Fitting a nanobody to an HPr family phosphocarrier

The target, an HPr family phosphocarrier from Oscillospiraceae, posed a problem of mixed chemistry. Its binding site combined helices that exposed methionine, tyrosine and alanine with loops carrying charged and polar groups. A binder had to cover the nonpolar surface closely without depriving the polar groups of partners. All structures and binding effects described here were computed, and none is an experimental finding.

Target sequence: MLSTLRVMGGGEMVSEEVTVLNLLGLHARPIAKLVKTLSGSGDSVSLWKGDHSADAKDIYQIMMLDAKCGDQLKVCVDGPDESKTLETVVELFRAKFNET

Starting nanobody sequence: EVQLVESGGGLVQPGGSLRLSCAASGRTISDYAMAWFRQAPGQEREFVAGISPKNGKTLYADSVRGRFTNSRDNSKNTLYLQMNSLRAEDTAVYYCAALRVDYDDDTDEISYERYWGQGTLVTVSS

Backbone model:
């Protein structure tokens, strides 16, 4: 179930917690799919593991999160299509980036 | 291929400082994300600090932010970790890593390179 929260700064942003369900964690292949999915978006997208954040359009920043299976991340999206972009990202995590 | 050799580890008292070096050879590190990881006995390896190649952004684990500084000197092909205000929980083997991921949006191809050093032991003890 997605949730829409608050206005942050001078504009609205949305966030949701996701769980890494991939057995091998958020390794380079699912990260590349995430970055590709977001490459055409004008929204600002970040992933948070605790207080450690990554720009979701930067493969290296996401790799440095070192997110493993079972870890919870917070997805934050701010921009003109933020609700749709958040839904897209959440579905990628739920579908395990189409990995078995 | 890239070879990484860490040095500078040792025994230090709590509150002390230590500087680790990671000398790279084989290729220049400017094209790589460079990072430090550490592993304490019986624990999983954890991220400490990193430098992204694309925008040069430095990232730090929350437990070390404000105490550690990750930097690189491309002319010496060397990565440094300045560790200040050391604590007992910083005791670990510290590993240098060089990471390169090329994603070609036009061809949807992904290539991966990952290299690890052998590690250098840091012990923080009274």
């Amino acid at each position: 179930m997605l949730s829409t929260l608050r206005v942050m700064g001078g504009g609205e942003m949305v966030s949701e917690e996701v769980t890494v369900l991939n057995l091998l964690g958020l390794h380079a292949r699912p990260i590349a799919k995430l970055v590709k999915t977001l490459s055409g978006s004008g929204d600002s997208v970040s992933l948070w593991k605790g207080d450690h954040s990554a720009d979701a359009k930067d493969i290296y920043q996401i790799m440095m999160l070192d997110a493993k299976c079972g870890d919870q991340l917070k997805v934050c999206v701010d921009g003109p299509d933020e609700s749709k972009t958040l839904e897209t990202v959440v579905e990628l995590f739920r579908a395990k980036f189409n990995e078995t | 291929e890239v070879q990484l050799v860490e040095s500078g580890g040792g025994l230090v008292q709590p509150g002390g400082s230590l500087r680790l070096s990671c000398a790279a050879s084989g290729r220049t590190i400017s094209d790589y994300a460079m990072a430090w990881f550490r592993q304490a006995p019986g624990q999983e390896r954890e991220f400490v600090a990193g430098i992204s190649p694309k925008n040069g952004k430095t990232l730090y684990a929350d437990s070390v932010r404000g105490r550690f500084t990750n930097s690189r000197d491309n002319s010496k092909n060397t990565l440094y970790l300045q560790m200040n205000s050391l604590r007992a929980e910083d005791t670990a083997v510290y590993y240098c890593a060089a990471l390169r991921v090329d994603y070609d949006d036009d061809t949807d191809e992904i290539s991966y390179e990952r290299y690890w050093g052998q590690g250098t032991l840091v012990t923080v003890s009274s």

Residues are numbered sequentially along each chain, without an antibody numbering scheme. In the starting model, the binder's A33, P53 and V101 gathered around target Y60, while its framework residue F47 and CDR2 residue L59 lay against target M64. Further along, CDR3 reached the target helix bearing A28 and A32. Each mutant was made from the best design so far and compared with it.

S52N, in CDR2, left predicted affinity essentially unchanged. The serine had only grazed target D58, Y60 and M64. Asparagine donated a hydrogen bond to D58, and binder K54 gained contact with Y60, but binder I110 left target A32. A hydrogen bond to an exposed carboxylate competes with water, which may explain the lack of a net gain.

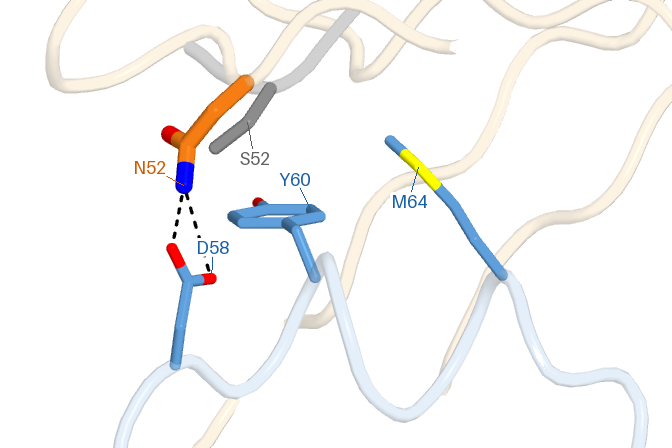
S52N near target D58, Y60 and M64, with the old side chain in gray, the new one in orange and target residues in blue. Throughout, dashed lines are the polar contacts of just the one model drawn; the text counts only contacts that most of the models share.

The CDR3 mutant Y103Q performed on a par with the starting design in silico. The tyrosine had rested against target A32 and K36, whereas glutamine merely brushed K36. Binder L99 meanwhile settled against target M63. Either that contact compensated, or the ring contributed little in this arrangement of the loop.

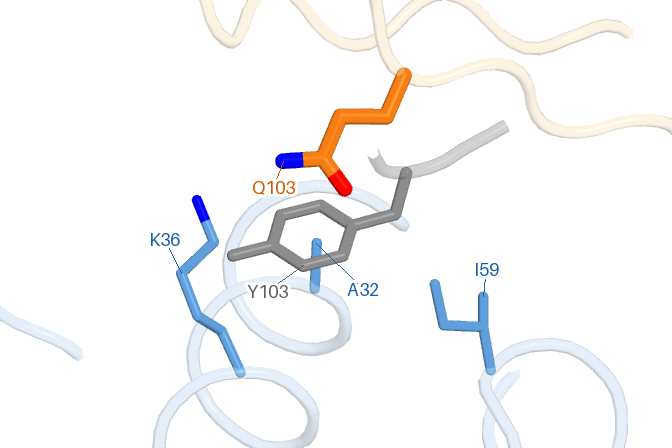
Y103Q with target A32, K36 and I59.

With L99T, also in CDR3, predicted affinity held steady. Leucine had made only glancing contact with target Y60 and M63, and the smaller threonine sat against M63. At this stage, the position seemed too loosely engaged for the exchange to matter.

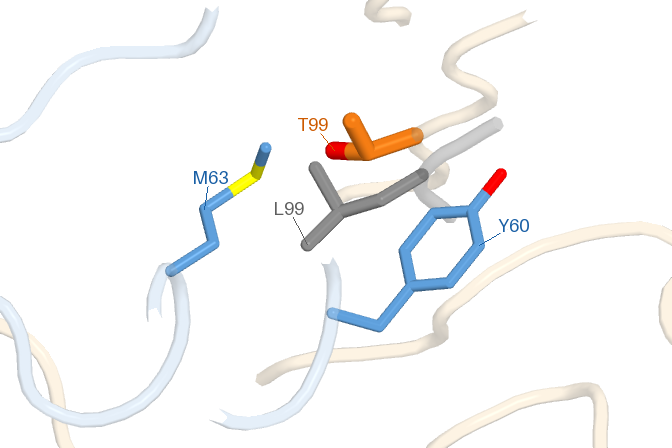
L99T with target Y60 and M63.

I110F made no appreciable difference to predicted affinity. This CDR3 isoleucine had touched target A32, and the larger ring extended the contact to A28 and R29. Binder F37 also met target D66, and binder L99 met target M63. The contacts did not explain why this broader coverage brought no benefit.

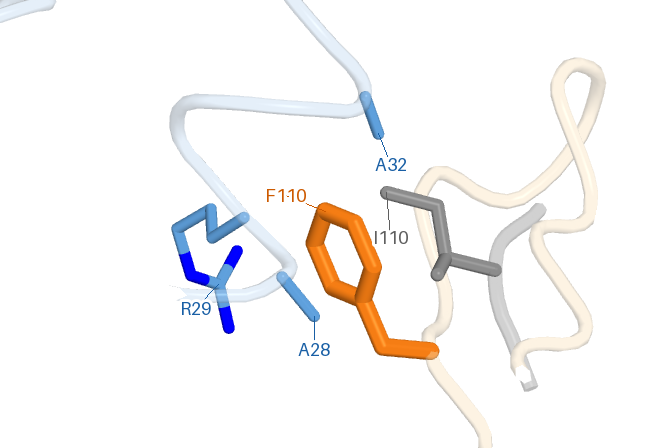
I110F with target A28, R29 and A32.

The CDR2 mutant N55Y matched the starting design in silico. Asparagine had been at the fringe of target D58 and Q61, and tyrosine found no lasting partner. The position probably lay too far out on the rim to contribute much.

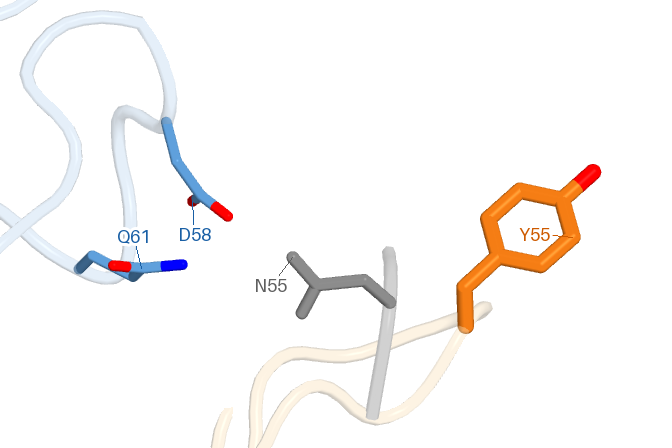
N55Y with target D58 and Q61.

A33Q, in CDR1, sharply decreased predicted affinity. The alanine's methyl group had fitted against target Y60. With glutamine, the complex could no longer be modelled reliably, so its contacts could not be interpreted. A plausible inference was that a long, polar side chain had no room beside the tyrosine ring. The starting sequence remained the best design so far.

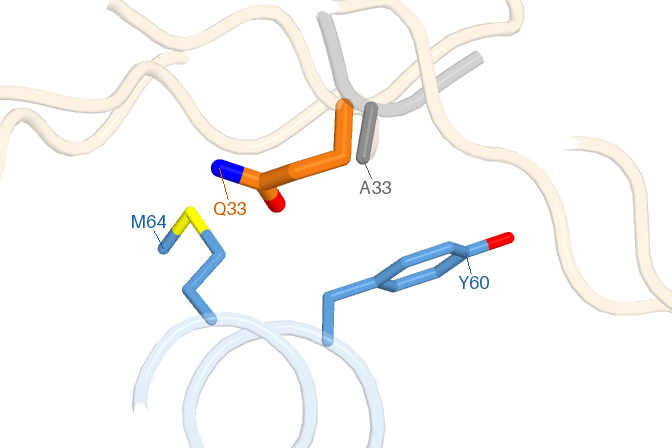
A33Q with target Y60 and M64.

The CDR2 mutant S52L outperformed the starting design in silico. Where serine had scarcely reached the target, leucine lay against Q61 and M64. Binder F37 and L99 gained contacts with target D66 and M63, respectively, although binder I110 lost target A32. Asparagine had been neutral here, so the advantage probably came from nonpolar bulk filling the space beside the helix. S52L was carried forward.

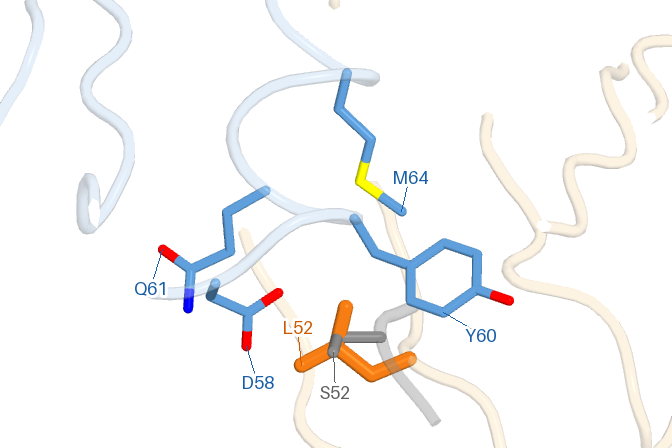
S52L with target D58, Y60, Q61 and M64.

Predicted affinity increased when T107G was added in CDR3. Threonine had made no persistent contact, and glycine only skimmed target A32, but their neighbours rearranged. Binder Y103 reached target I59 and binder E109 reached target A28, while binder V101 released I59 and binder I110 released A28 and R29. Glycine permits backbone angles that are unfavorable for threonine, so the benefit was probably an indirect effect of loop shape. S52L/T107G became the best design so far.

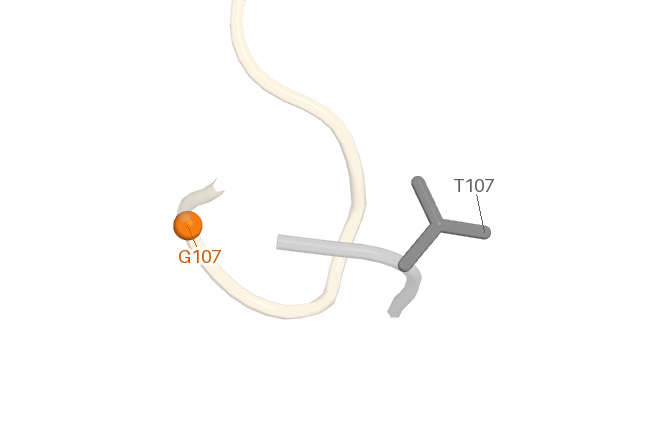
T107G with the old binder overlaid on the new pose and no target residue near enough to be drawn.

Y112D, further along CDR3, produced a large increase in predicted affinity. Tyrosine had lain against target A28 and M63. Aspartate instead fitted against H27 and A28 and accepted a hydrogen bond from the A28 backbone. Binder R114 now reached M63 and bonded to the backbone of target L26, and binder V101 gained A28, although binder Y103 lost target I59.

Backbone NH groups at the start of a helix lack partners within it, and a short carboxylate is well suited to capping them. Aspartate may have played that role at target A28, while removal of the ring made room for binder R114. S52L/T107G/Y112D became the best design so far.

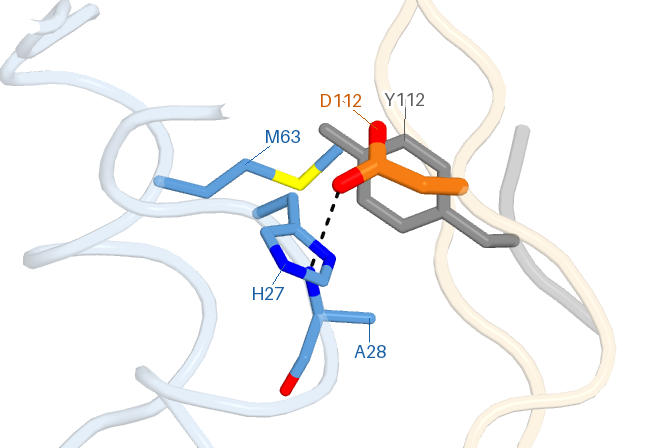
Y112D with target H27, A28 and M63.

The CDR1 mutant A33P underperformed this design in silico. Proline kept alanine's contact with target Y60, but binder V101 lost both its packing and its backbone hydrogen bond to that tyrosine. The rigid ring may have disturbed the fit around Y60. Together with the glutamine result, this suggested a space suited to little more than a methyl group.

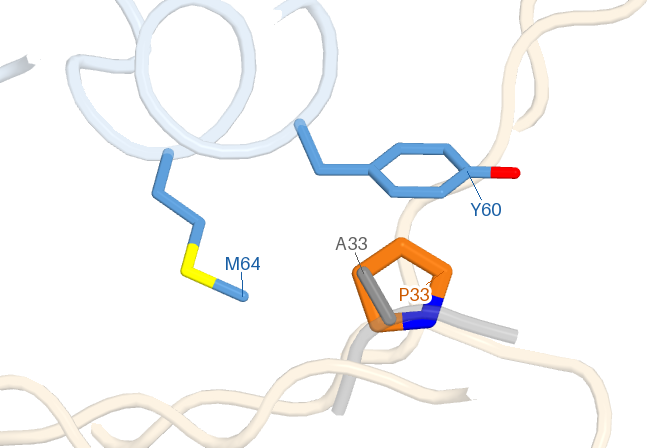
A33P with target Y60 and M64.

L52I left predicted affinity about where it was. In the best design so far, this CDR2 leucine touched target Y60 and Q61, while isoleucine touched Y60 and M64. The position appeared to need an aliphatic side chain of this size, with little preference for its branching. Leucine was retained.

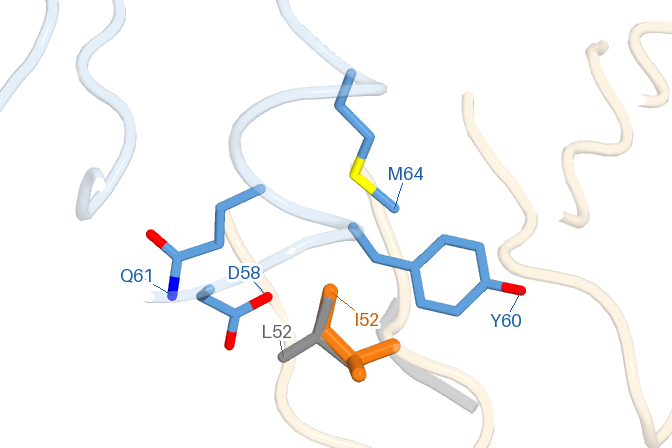
L52I with target D58, Y60, Q61 and M64.

With D112F in CDR3, predicted affinity decreased steeply. Phenylalanine rested on target A28 and M63, much as the original tyrosine had, giving up the contact with H27 and the hydrogen bond to A28. Binder R114 lost its hold on target L26 and M63, and new contacts from binder V101 and Y103 to target I59 did not compensate. Both aromatic residues thus fared far worse than aspartate, supporting the inference that this spot called for a small hydrogen bond acceptor.

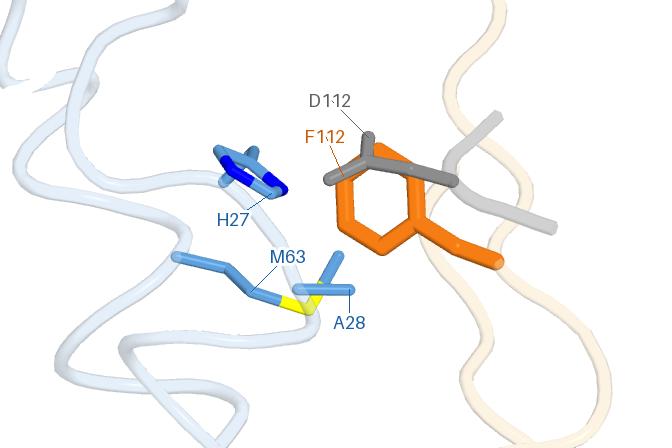
D112F with target H27, A28 and M63.

The CDR2 mutant G50A underperformed by a wide margin in silico. Glycine had just reached target M64, and alanine pressed against it. Binder A35 also gained M64, and binder E109 formed a salt bridge with target R29. However, framework D62 lost its backbone hydrogen bonds with target D51, and binder E46 moved away from that same aspartate. The added methyl group may have acted as a wedge, shifting the framework off the target even as new contacts formed.

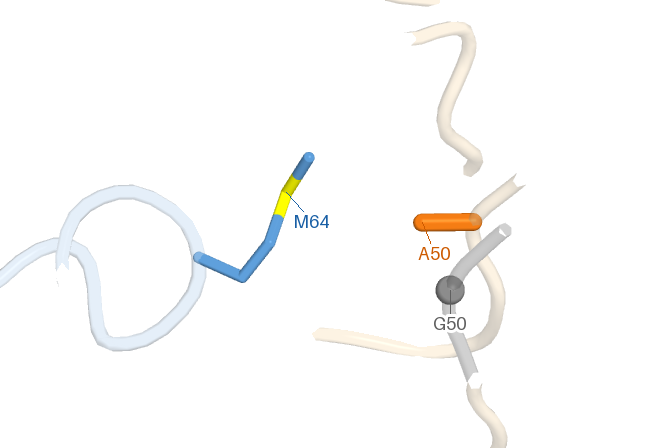
G50A with target M64.

R114A, in CDR3, decreased predicted affinity. Arginine had used its whole length, lying against target M63, hydrogen bonding to the L26 backbone and forming a salt bridge with D66. Alanine kept none of these interactions. Binder D112 also lost its bond to target A28, and binder L99 left target M64, although binder V101 gained target I59. The arginine therefore seemed to steady its neighbours as well.

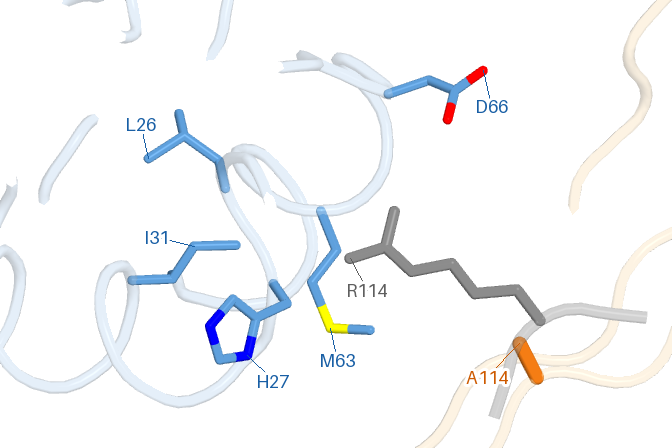
R114A with target L26, H27, I31, M63 and D66.

The CDR3 mutant L99I underperformed the best design so far in silico. Leucine by now spanned target M63 and M64, whereas isoleucine lay against Y60 and M63. Binder Y103 gained target I59, but binder R114 lost its contacts with L26 and M63. Branching next to the backbone may have disturbed this cluster. Threonine, which branches similarly, had been tolerated, but in the starting design, before these leucine and arginine contacts had formed.

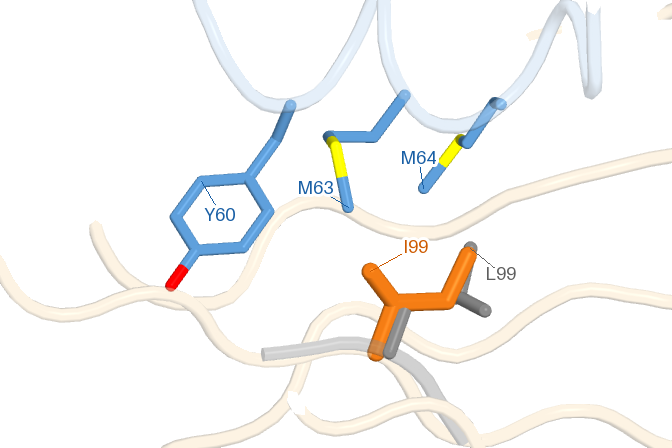
L99I with target Y60, M63 and M64.

Predicted affinity decreased with R100I, also in CDR3. Arginine had only brushed target Y60 and M63, and isoleucine likewise brushed M63. The larger changes were nearby: binder V101 lost target A28 and its backbone hydrogen bond to Y60, and binder R114 lost its bond to target L26, while binder I110 gained target A32. R100 probably mattered by supporting the conformation of the loop.

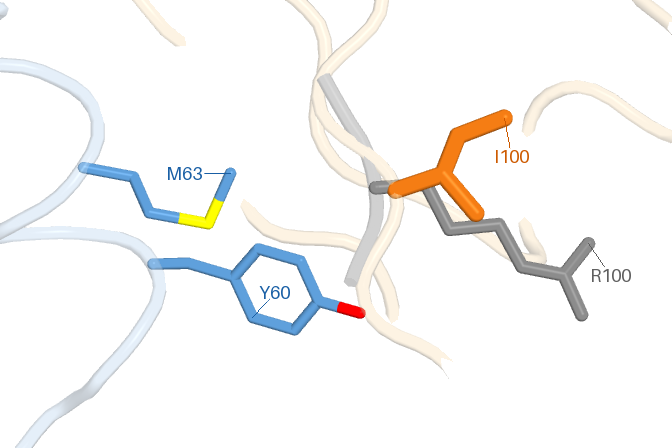
R100I with target Y60 and M63.

The CDR3 mutant Y103M underperformed in silico. In the best design so far, the tyrosine covered target A28 and A32 and hydrogen bonded to the A28 backbone. Methionine touched A32 and I59 but made no such bond. Binder V101 gained I59 and lost its packing against target Y60, and binder L99 left target M64. Glutamine had been harmless when the tyrosine lay against A32 and K36, which suggested that the tyrosine became valuable only once it could engage A28.

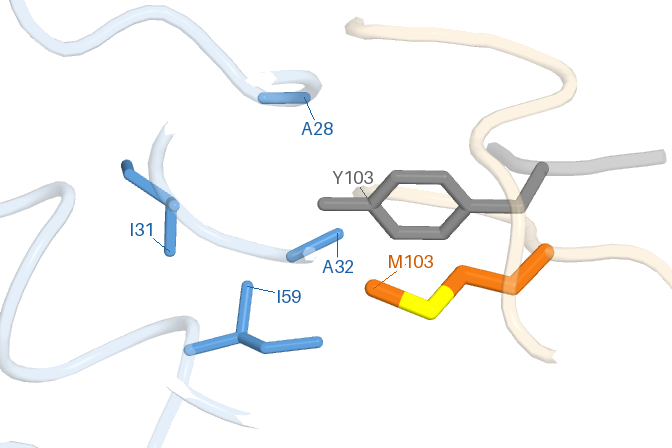
Y103M with target A28, I31, A32 and I59.

R114N, in CDR3, decreased predicted affinity. Asparagine made only faint contact with target M63 and replaced neither the hydrogen bond to L26 nor the salt bridge with D66. Binder L52, L99 and V101 lost contacts with target Y60, M64 and A28, respectively, although V101 gained I59. Since alanine had also fallen short, arginine's reach and charge appeared to matter, and polarity alone was insufficient.

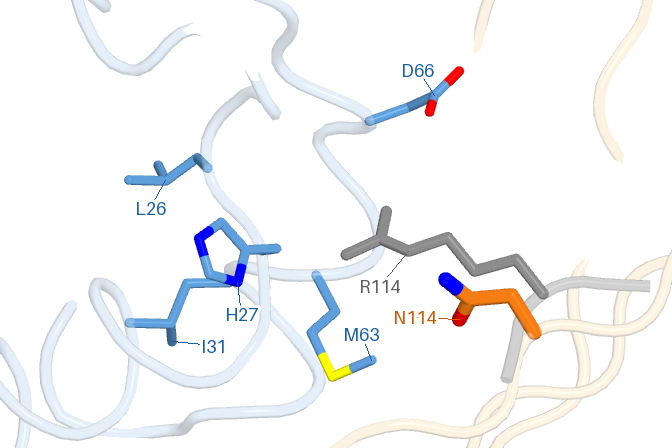
R114N with target L26, H27, I31, M63 and D66.

The CDR3 mutant L99V underperformed in silico. Valine kept leucine's contact with target M63 but lost M64, and binder R114 again let go of target L26 and M63. The resemblance to the isoleucine mutant suggested that, in this background, leucine's shape served both to span the methionines and to accommodate the arginine.

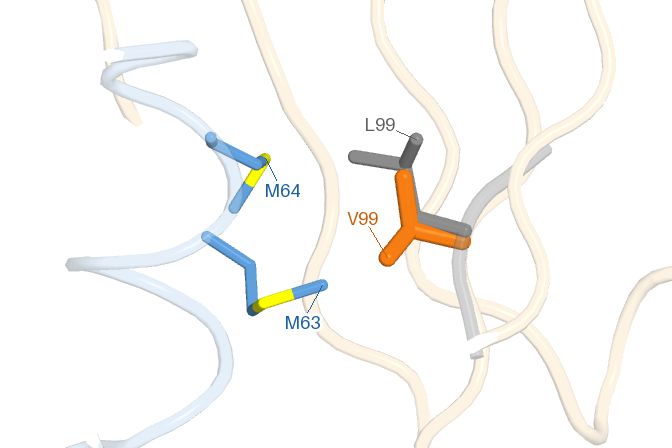
L99V with target M63 and M64.

The best design overall was S52L/T107G/Y112D. It far outperformed the starting nanobody in silico, and its interface was modelled with confidence.

Final nanobody sequence: EVQLVESGGGLVQPGGSLRLSCAASGRTISDYAMAWFRQAPGQEREFVAGILPKNGKTLYADSVRGRFTNSRDNSKNTLYLQMNSLRAEDTAVYYCAALRVDYDDDGDEISDERYWGQGTLVTVSS

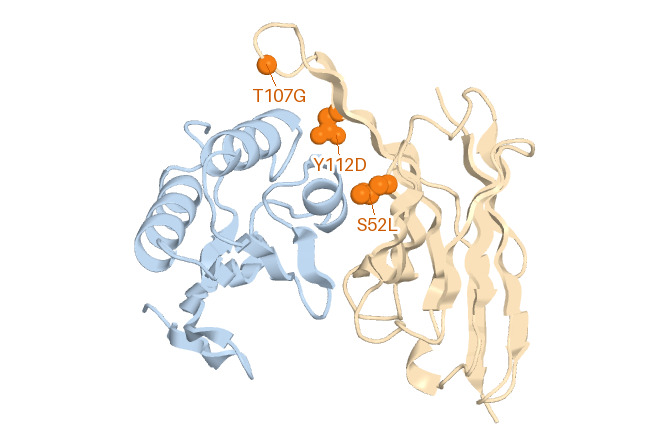
The final complex, with the target in pale blue, the binder in pale orange and the side chains that differ from the start as orange spheres.

The predictions favored a binder that fitted closely around target Y60, M63 and M64. That meant leucine or isoleucine at binder position 52, leucine at 99, and V101 with its backbone bonded to Y60. Small residues were equally important, with alanine preferred at binder position 33 and glycine at 50. Around target L26 to A28, the predictions favored partners for the backbone: a short carboxylate at binder position 112, tyrosine at 103, and arginine at 114, which also paired with target D66. Binder G107 and R100 appeared to help by shaping CDR3, and framework D62 held target D51 through backbone hydrogen bonds.

The changes to avoid, according to the models, were added bulk at binder positions 33 and 50, an aromatic ring at 112, a short side chain at 114, and isoleucine or valine at 99 once the neighbouring contacts had formed. Larger rings at 55 and 110 brought no predicted benefit in the starting design. Extra contact did not by itself raise predicted affinity, and it was a poor exchange when it came at the cost of backbone hydrogen bonds across the interface.